# Substitutions in a minibinder against an HNH endonuclease

The starting design was a 68-residue minibinder that set its second and third helices, and the loop between them, against a largely loop-built surface of an HNH endonuclease. All structures and binding effects here were computed, and none has been tested by experiment.

Target sequence (possibly a single domain): MTGFAPAVRRLIIDRDQGLCARCMYSGAEVHHRRPRGIGGSKDPATNAPANGVLLCPSCHRWIESNRDRARQDGWLVRQGQNPADIPVRYRGEWVLLREDGSIDRYEGTE

Starting binder: SAEEEMVREAVREVRLQASPDEAQVAFYRLFNRLVPAELGADLGDEQIEEMMARGERLYRRVLRLAAQ

Backbone model:
Amino acid sequence: MTGFAPAVRRLIIDRDQGLCARCMYSGAEVHHRRPRGIGGSKDPATNAPANGVLLCPSCHRWIESNRDRARQDGWLVRQGQNPADIPVRYRGEWVLLREDGSIDRYEGTE
Amino acid sequence: SAEEEMVREAVREVRLQASPDEAQVAFYRLFNRLVPAELGADLGDEQIEEMMARGERLYRRVLRLAAQ
């Protein structure tokens, strides 16, 4: 959670309107879709808005306990991918979270 | 019941919204009050899935009622 700059963290929380990006229960934590590991020091996308989502504690645990499904739904992004290019099942719809903090609806052609 | 009261309030709030996204947020802010505080912080996997399904069913009902 300490990887996002304060302004970026606030943008993510404001984008998600204080609600969990998955279930819309009250949000608590900003989750990195792509882990901060090897890519964190070399790739500005690691701490950009497209890599962050506000989650409630229960959905954060769900992601950790259901990694394959979470990846299929875009909550986990592999190293080597740009989170801004990976759709996520955001509140029942497929979207792209853009690097500038905007949300584009994803119409399903990959 | 608390659920029926929430549904009535949500219909009124959803009718005031200019977009589907705003309507969804308005509904879920009310739905979240229905969940007791002692349950809200750390639901198990099955409980969160059940809560999500319940929210979706109630939201669809609210949208249907708001369109009347």

On binder helix 2, Gln24 and Tyr28 lay against target Met24, while Asn32 hydrogen-bonded to that residue's backbone and touched target Tyr25. On helix 3, Ile48 and Met52 met target Cys23, and Glu49 paired with target Arg22. Each candidate was compared with the reference, meaning the best design up to that point.

1. Asp21Glu, in binder helix 2, was predicted to be neutral and was not kept. The aspartate had formed a salt bridge with target Arg105, whereas the longer glutamate found no lasting partner. Losing the bridge at no evident cost suggested that it contributed little.

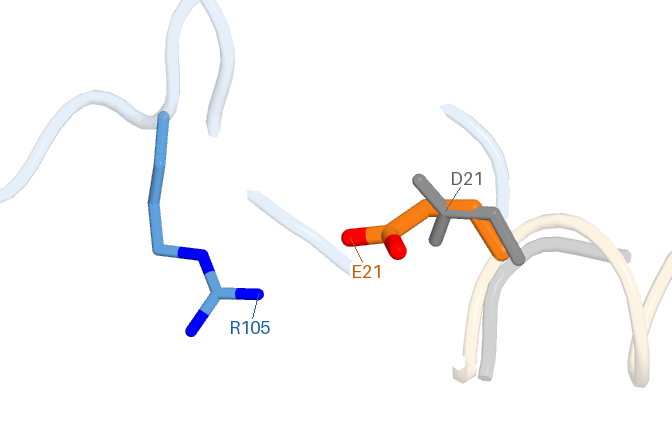
Asp21Glu and target Arg105, with the old side chain in gray, the new one in orange and the target in blue. Throughout, dashed lines are the polar contacts of just the one model drawn; the text follows the consensus of the predictions, so the two can differ.

2. Tyr28Leu, in helix 2, was predicted to bind far more weakly. The tyrosine had rested on target Met24, and with leucine the binder could not be placed reliably. Methionine packs well against aromatic rings, and a smaller, branched side chain probably could not supply the same surface.

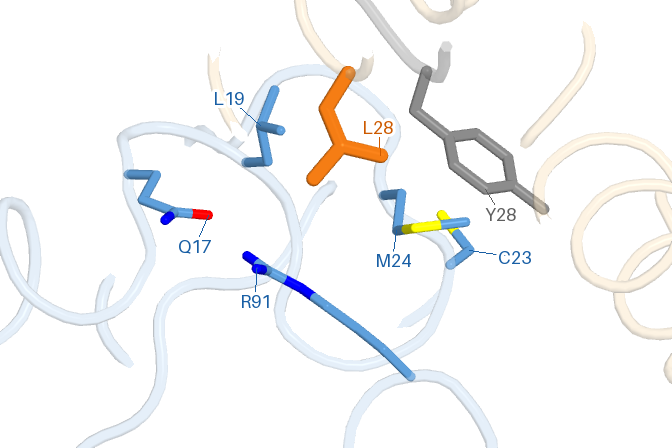
Tyr28Leu with target Gln17, Leu19, Cys23, Met24 and Arg91.

3. Gln24Ser, a turn earlier in the same helix, was disfavored by the calculation. Binder Gln24 had also leaned on target Met24, and the serine variant had no well-defined binding mode. Serine may have been too short to cover the methionine.

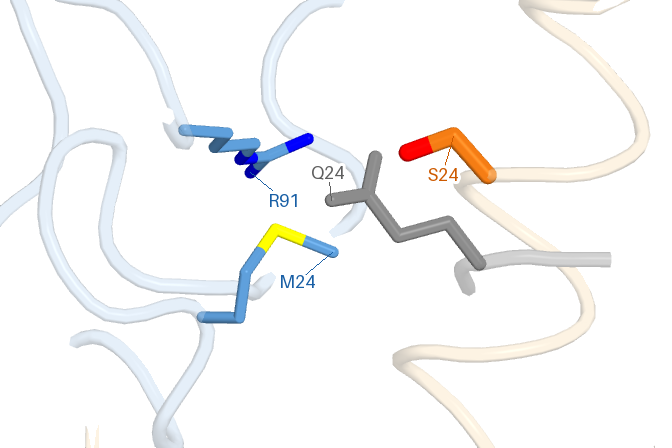
Gln24Ser beside target Met24 and Arg91.

4. Met51Phe, in helix 3, was predicted to bind more tightly and became the reference. The methionine had made no stable contact, but the phenylalanine reached target Met24 and Tyr25. Binder Leu43 and Ile48 now touched Tyr25 too, and binder Asn32 gained a hydrogen bond to the backbone of target Ser26. The ring appeared to complete a hydrophobic cluster, outweighing the contacts lost by binder Asp45 (with target Trp62 and Asn66) and binder Met52 (with target Arg22).

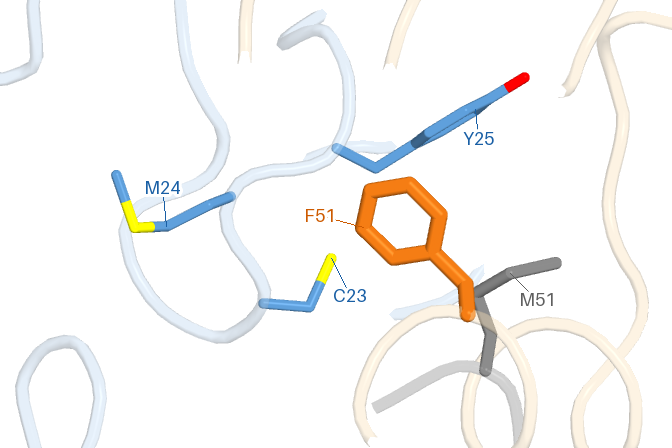
Met51Phe with target Cys23, Met24 and Tyr25.

5. Asn32Ser, in helix 2, was predicted to diminish binding sharply. The asparagine had hydrogen-bonded to the backbone of target Met24 and Ser26 while touching Tyr25 and Ser26. Serine retained only the Tyr25 contact, presumably because its short hydroxyl group could not span the backbone as the amide had.

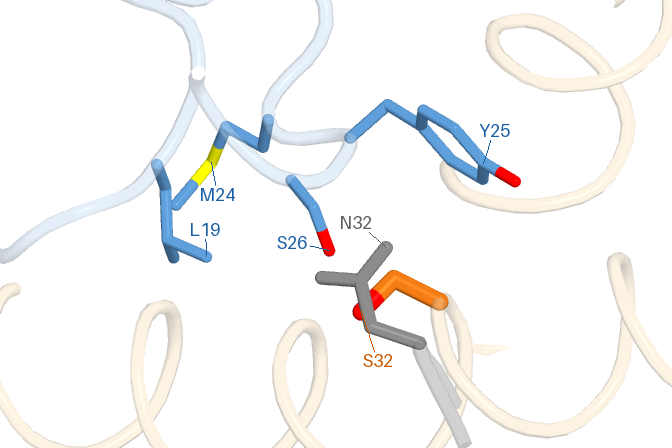
Asn32Ser with target Leu19, Met24, Tyr25 and Ser26.

6. Asn32Asp was predicted to be strongly deleterious. No dependable pose emerged to compare with the asparagine's hydrogen bonds. Aspartate has nearly the same shape but is charged and lacks the amide's donor group, so hydrogen-bond donation to the target backbone was probably important here.

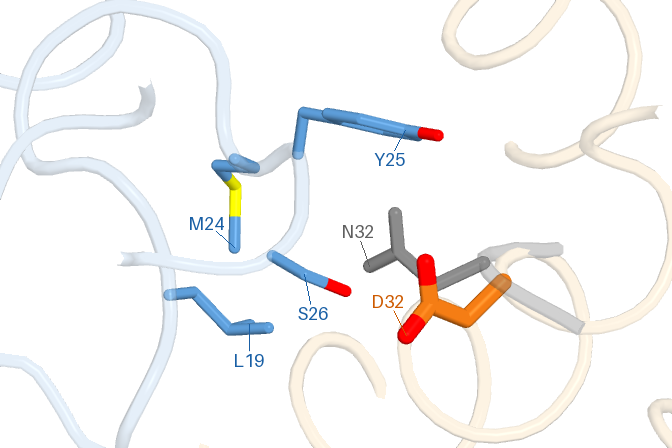
Asn32Asp laid onto the earlier design's pose, with target Leu19, Met24, Tyr25 and Ser26.

7. Val35Ile, further along helix 2, left predicted binding essentially unchanged, and the reference stood. Both side chains lay against target Tyr25. The site seemed to have room for an extra methyl group without rewarding it.

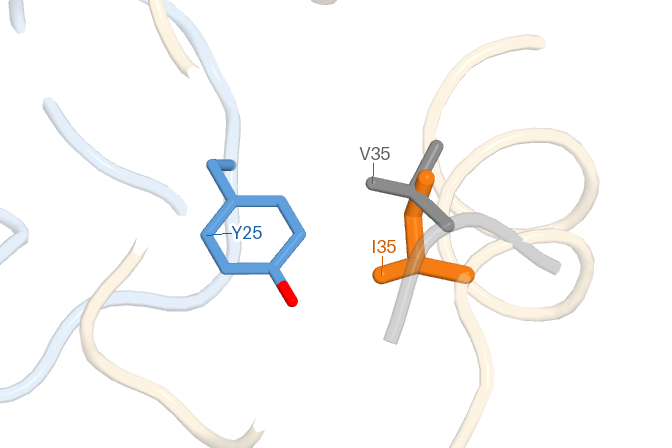
Val35Ile next to target Tyr25.

8. Phe51Thr was heavily disfavored by the calculation. It removed the ring that had covered target Met24 and Tyr25, and the binder's placement became uncertain. Small, polar threonine was unlikely to fill that space, and its branching may also have suited the helix poorly.

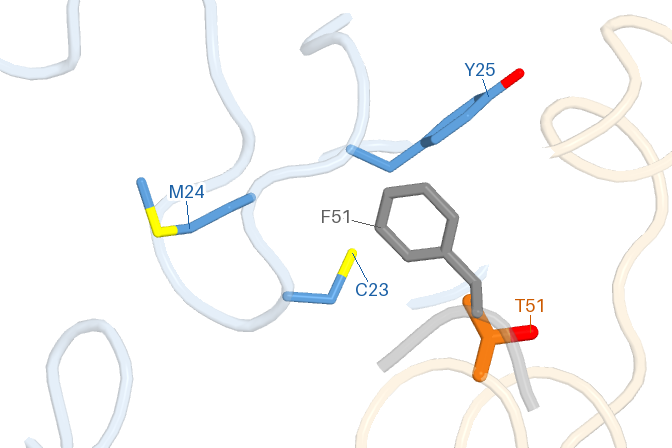
Phe51Thr with target Cys23, Met24 and Tyr25.

9. With Asn32Phe, the binder was predicted to bind much more weakly. The amide that had bonded to the backbone of target Met24 and Ser26 was gone, and no convincing complex was obtained. A phenyl ring cannot make those bonds and may have crowded the target loop as well.

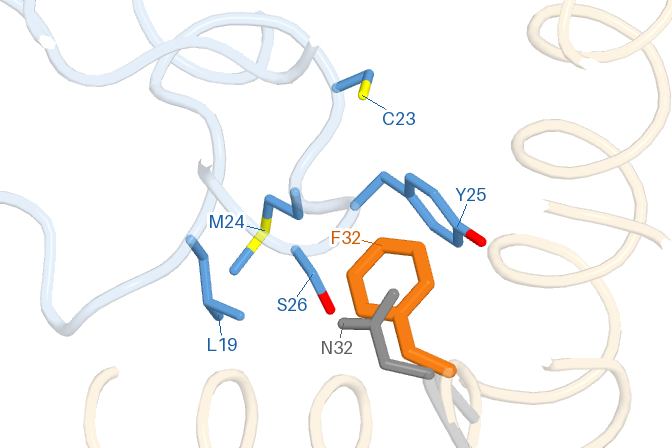
Asn32Phe superimposed on the earlier design's pose, with target Leu19, Cys23, Met24, Tyr25 and Ser26.

10. Gln24Tyr was predicted to be neutral, so the glutamine stayed. Tyrosine took over the contact with target Met24. Set beside the serine result, this suggested that reach mattered more at this binder position than the amide itself.

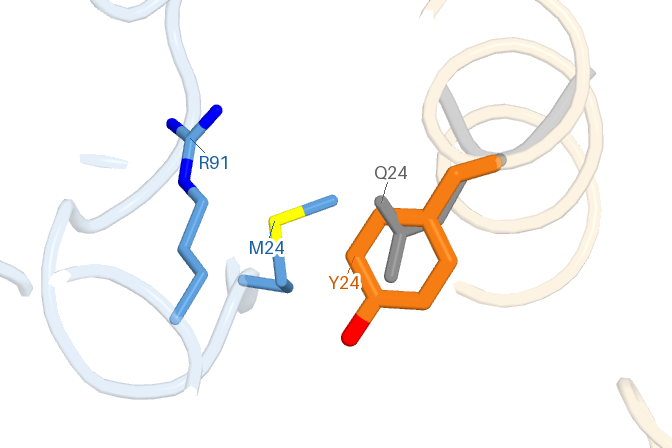
Gln24Tyr beside target Met24 and Arg91.

11. Phe51Leu was predicted to diminish binding. Leucine lost target Met24 and only grazed Tyr25. Binder Leu43 and Ile48 also left Tyr25, and binder Asn32 lost its bond to the target Ser26 backbone. Binder Asp45 regained target Trp62 and Asn66, and binder Gln24 bonded to the backbone of target Arg91, but these did not compensate. Hydrophobicity alone seemed insufficient to hold the cluster together.

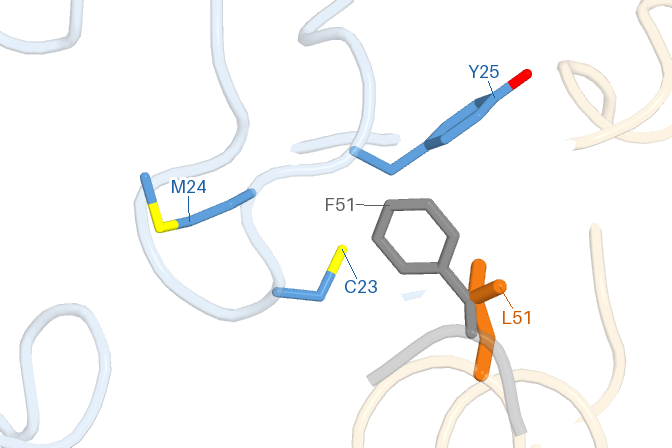
Phe51Leu with target Cys23, Met24 and Tyr25.

12. Tyr28Thr was predicted to be severely deleterious. Without the ring against target Met24, the binder again had no trustworthy placement. Both a nonpolar and a polar replacement had now fared badly, pointing to a need for the tyrosine's size or aromatic face.

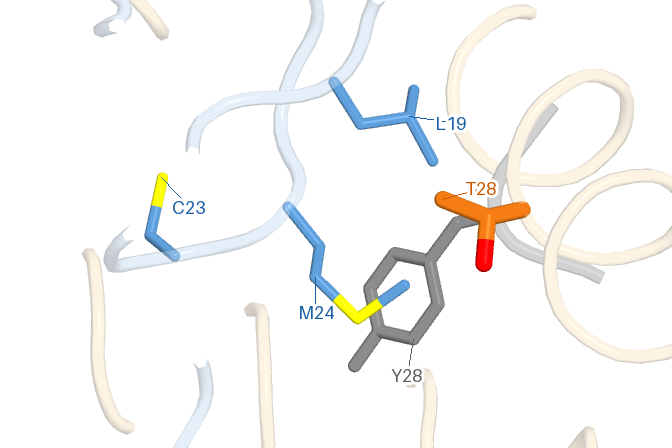
Tyr28Thr with target Leu19, Cys23 and Met24.

13. Gln24Gly was predicted to bind more weakly. Glycine scarcely reached target Met24, which the glutamine had lain against. The missing side chain was a likely cause, perhaps compounded by glycine's tendency to loosen a helix.

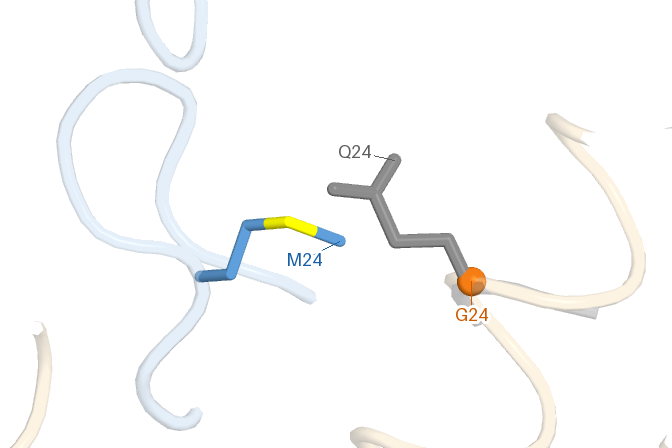
Gln24Gly next to target Met24.

14. The calculation strongly disfavored Met52Phe, in helix 3. The methionine had touched target Cys23, and the phenylalanine kept that contact and added target Arg22, so the contacts did not explain the result. A rigid ring may have fitted less comfortably than a flexible chain.

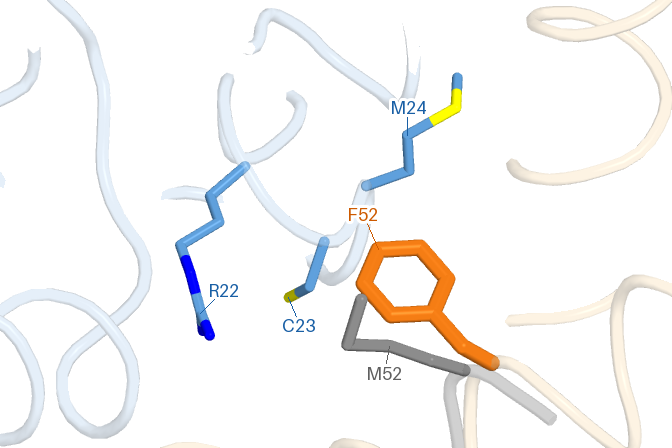
Met52Phe with target Arg22, Cys23 and Met24.

15. Gln24Asp was predicted to be deleterious. Aspartate still met target Met24, so no lost contact accounted for the decline. A short, charged group was plausibly a poorer neighbor for methionine than the longer, uncharged glutamine or tyrosine.

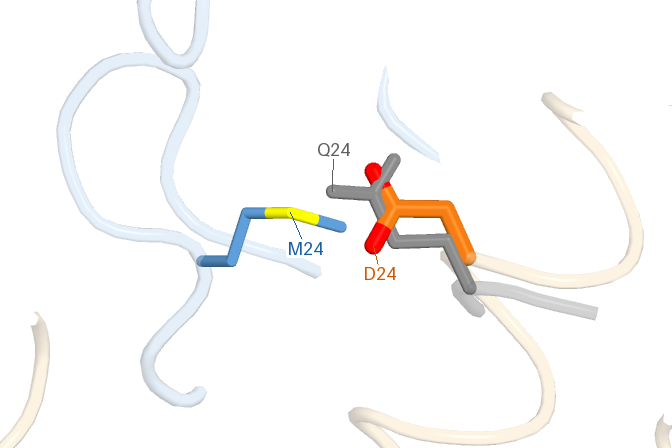
Gln24Asp next to target Met24.

16. Asp45Pro, near the start of helix 3, was predicted to boost binding and was carried into the reference. Neither the aspartate, by this stage, nor the proline held a steady contact with the target. Elsewhere, binder Met52 regained target Arg22, and binder Val35 lost target Tyr25. Proline often suits the first turn of a helix, so the benefit may have come indirectly from a stiffer backbone.

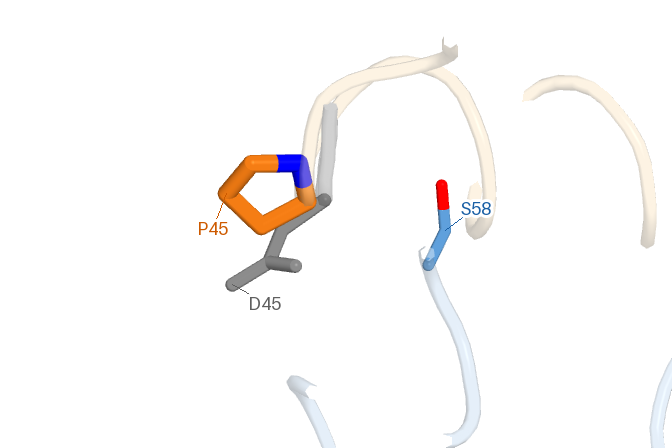
Asp45Pro with target Ser58.

17. Ala53Arg, in helix 3, was predicted to be beneficial and gave the new reference. Neither side chain engaged the target consistently, leaving the gain unexplained by contacts. Added positive charge on an acidic binder might have helped its helix or its overall electrostatics.

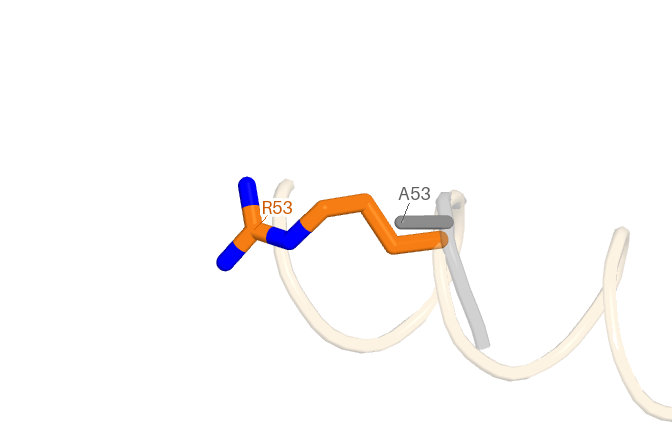
Ala53Arg, with no target residue near enough to be drawn.

18. Leu43Pro, in the loop between helices 2 and 3, was predicted to bind more weakly and was not kept. Proline still touched target Tyr25, but the backbone hydrogen bond to that tyrosine shifted from binder Ala41 to Gly40. Binder Asp42 gained a salt bridge with target Arg61, while binder Glu49 lost its bridge with target Arg22. Proline probably bent the loop into a less suitable shape.

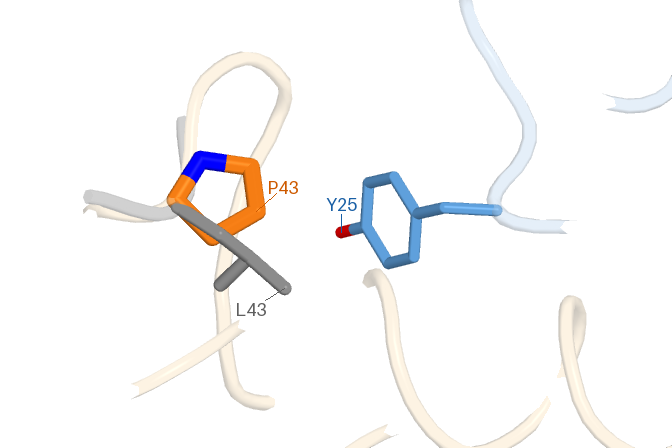
Leu43Pro beside target Tyr25.

The best design overall was candidate 17, which combined Met51Phe, Asp45Pro and Ala53Arg. It was predicted to bind far more tightly than the starting design, and its interface was modeled with confidence.

Final binder: SAEEEMVREAVREVRLQASPDEAQVAFYRLFNRLVPAELGADLGPEQIEEFMRRGERLYRRVLRLAAQ

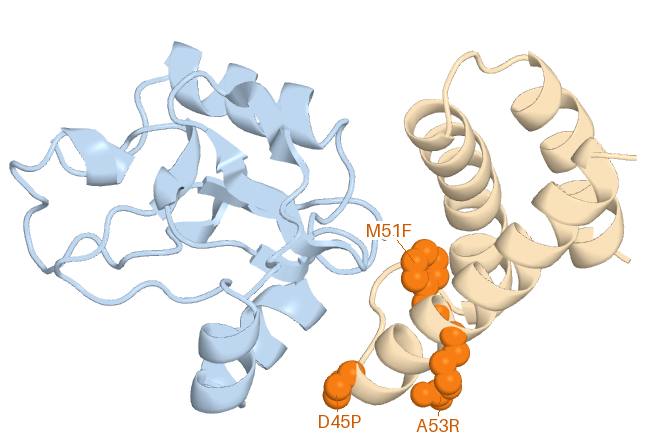
The whole final complex, with the target in pale blue, the binder in pale orange and the side chains changed from the start as orange spheres.

The predictions favored a binder that closed around the target loop from Arg22 to Ser26. The core of that fit was binder Tyr28 and Phe51, whose aromatic rings lay on target Met24, and binder Asn32, whose amide bonded to the loop's backbone. Binder Phe51, Pro36, Leu43 and Ile48 gave target Tyr25 nonpolar surroundings. Binder position 24 did best with a long, uncharged side chain, either glutamine or tyrosine. At the edges, binder Met52 lay on target Arg22 and Cys23, binder Glu49 paired with Arg22, and binder Val25 met target Gln17 and Leu19. Binder Pro45 and Arg53 were favored without steady contacts of their own.

The calculations argued against smaller, nonaromatic residues at binder positions 28 and 51, loss of the amide at 32, short side chains at 24, phenylalanine at 52 and proline at 43.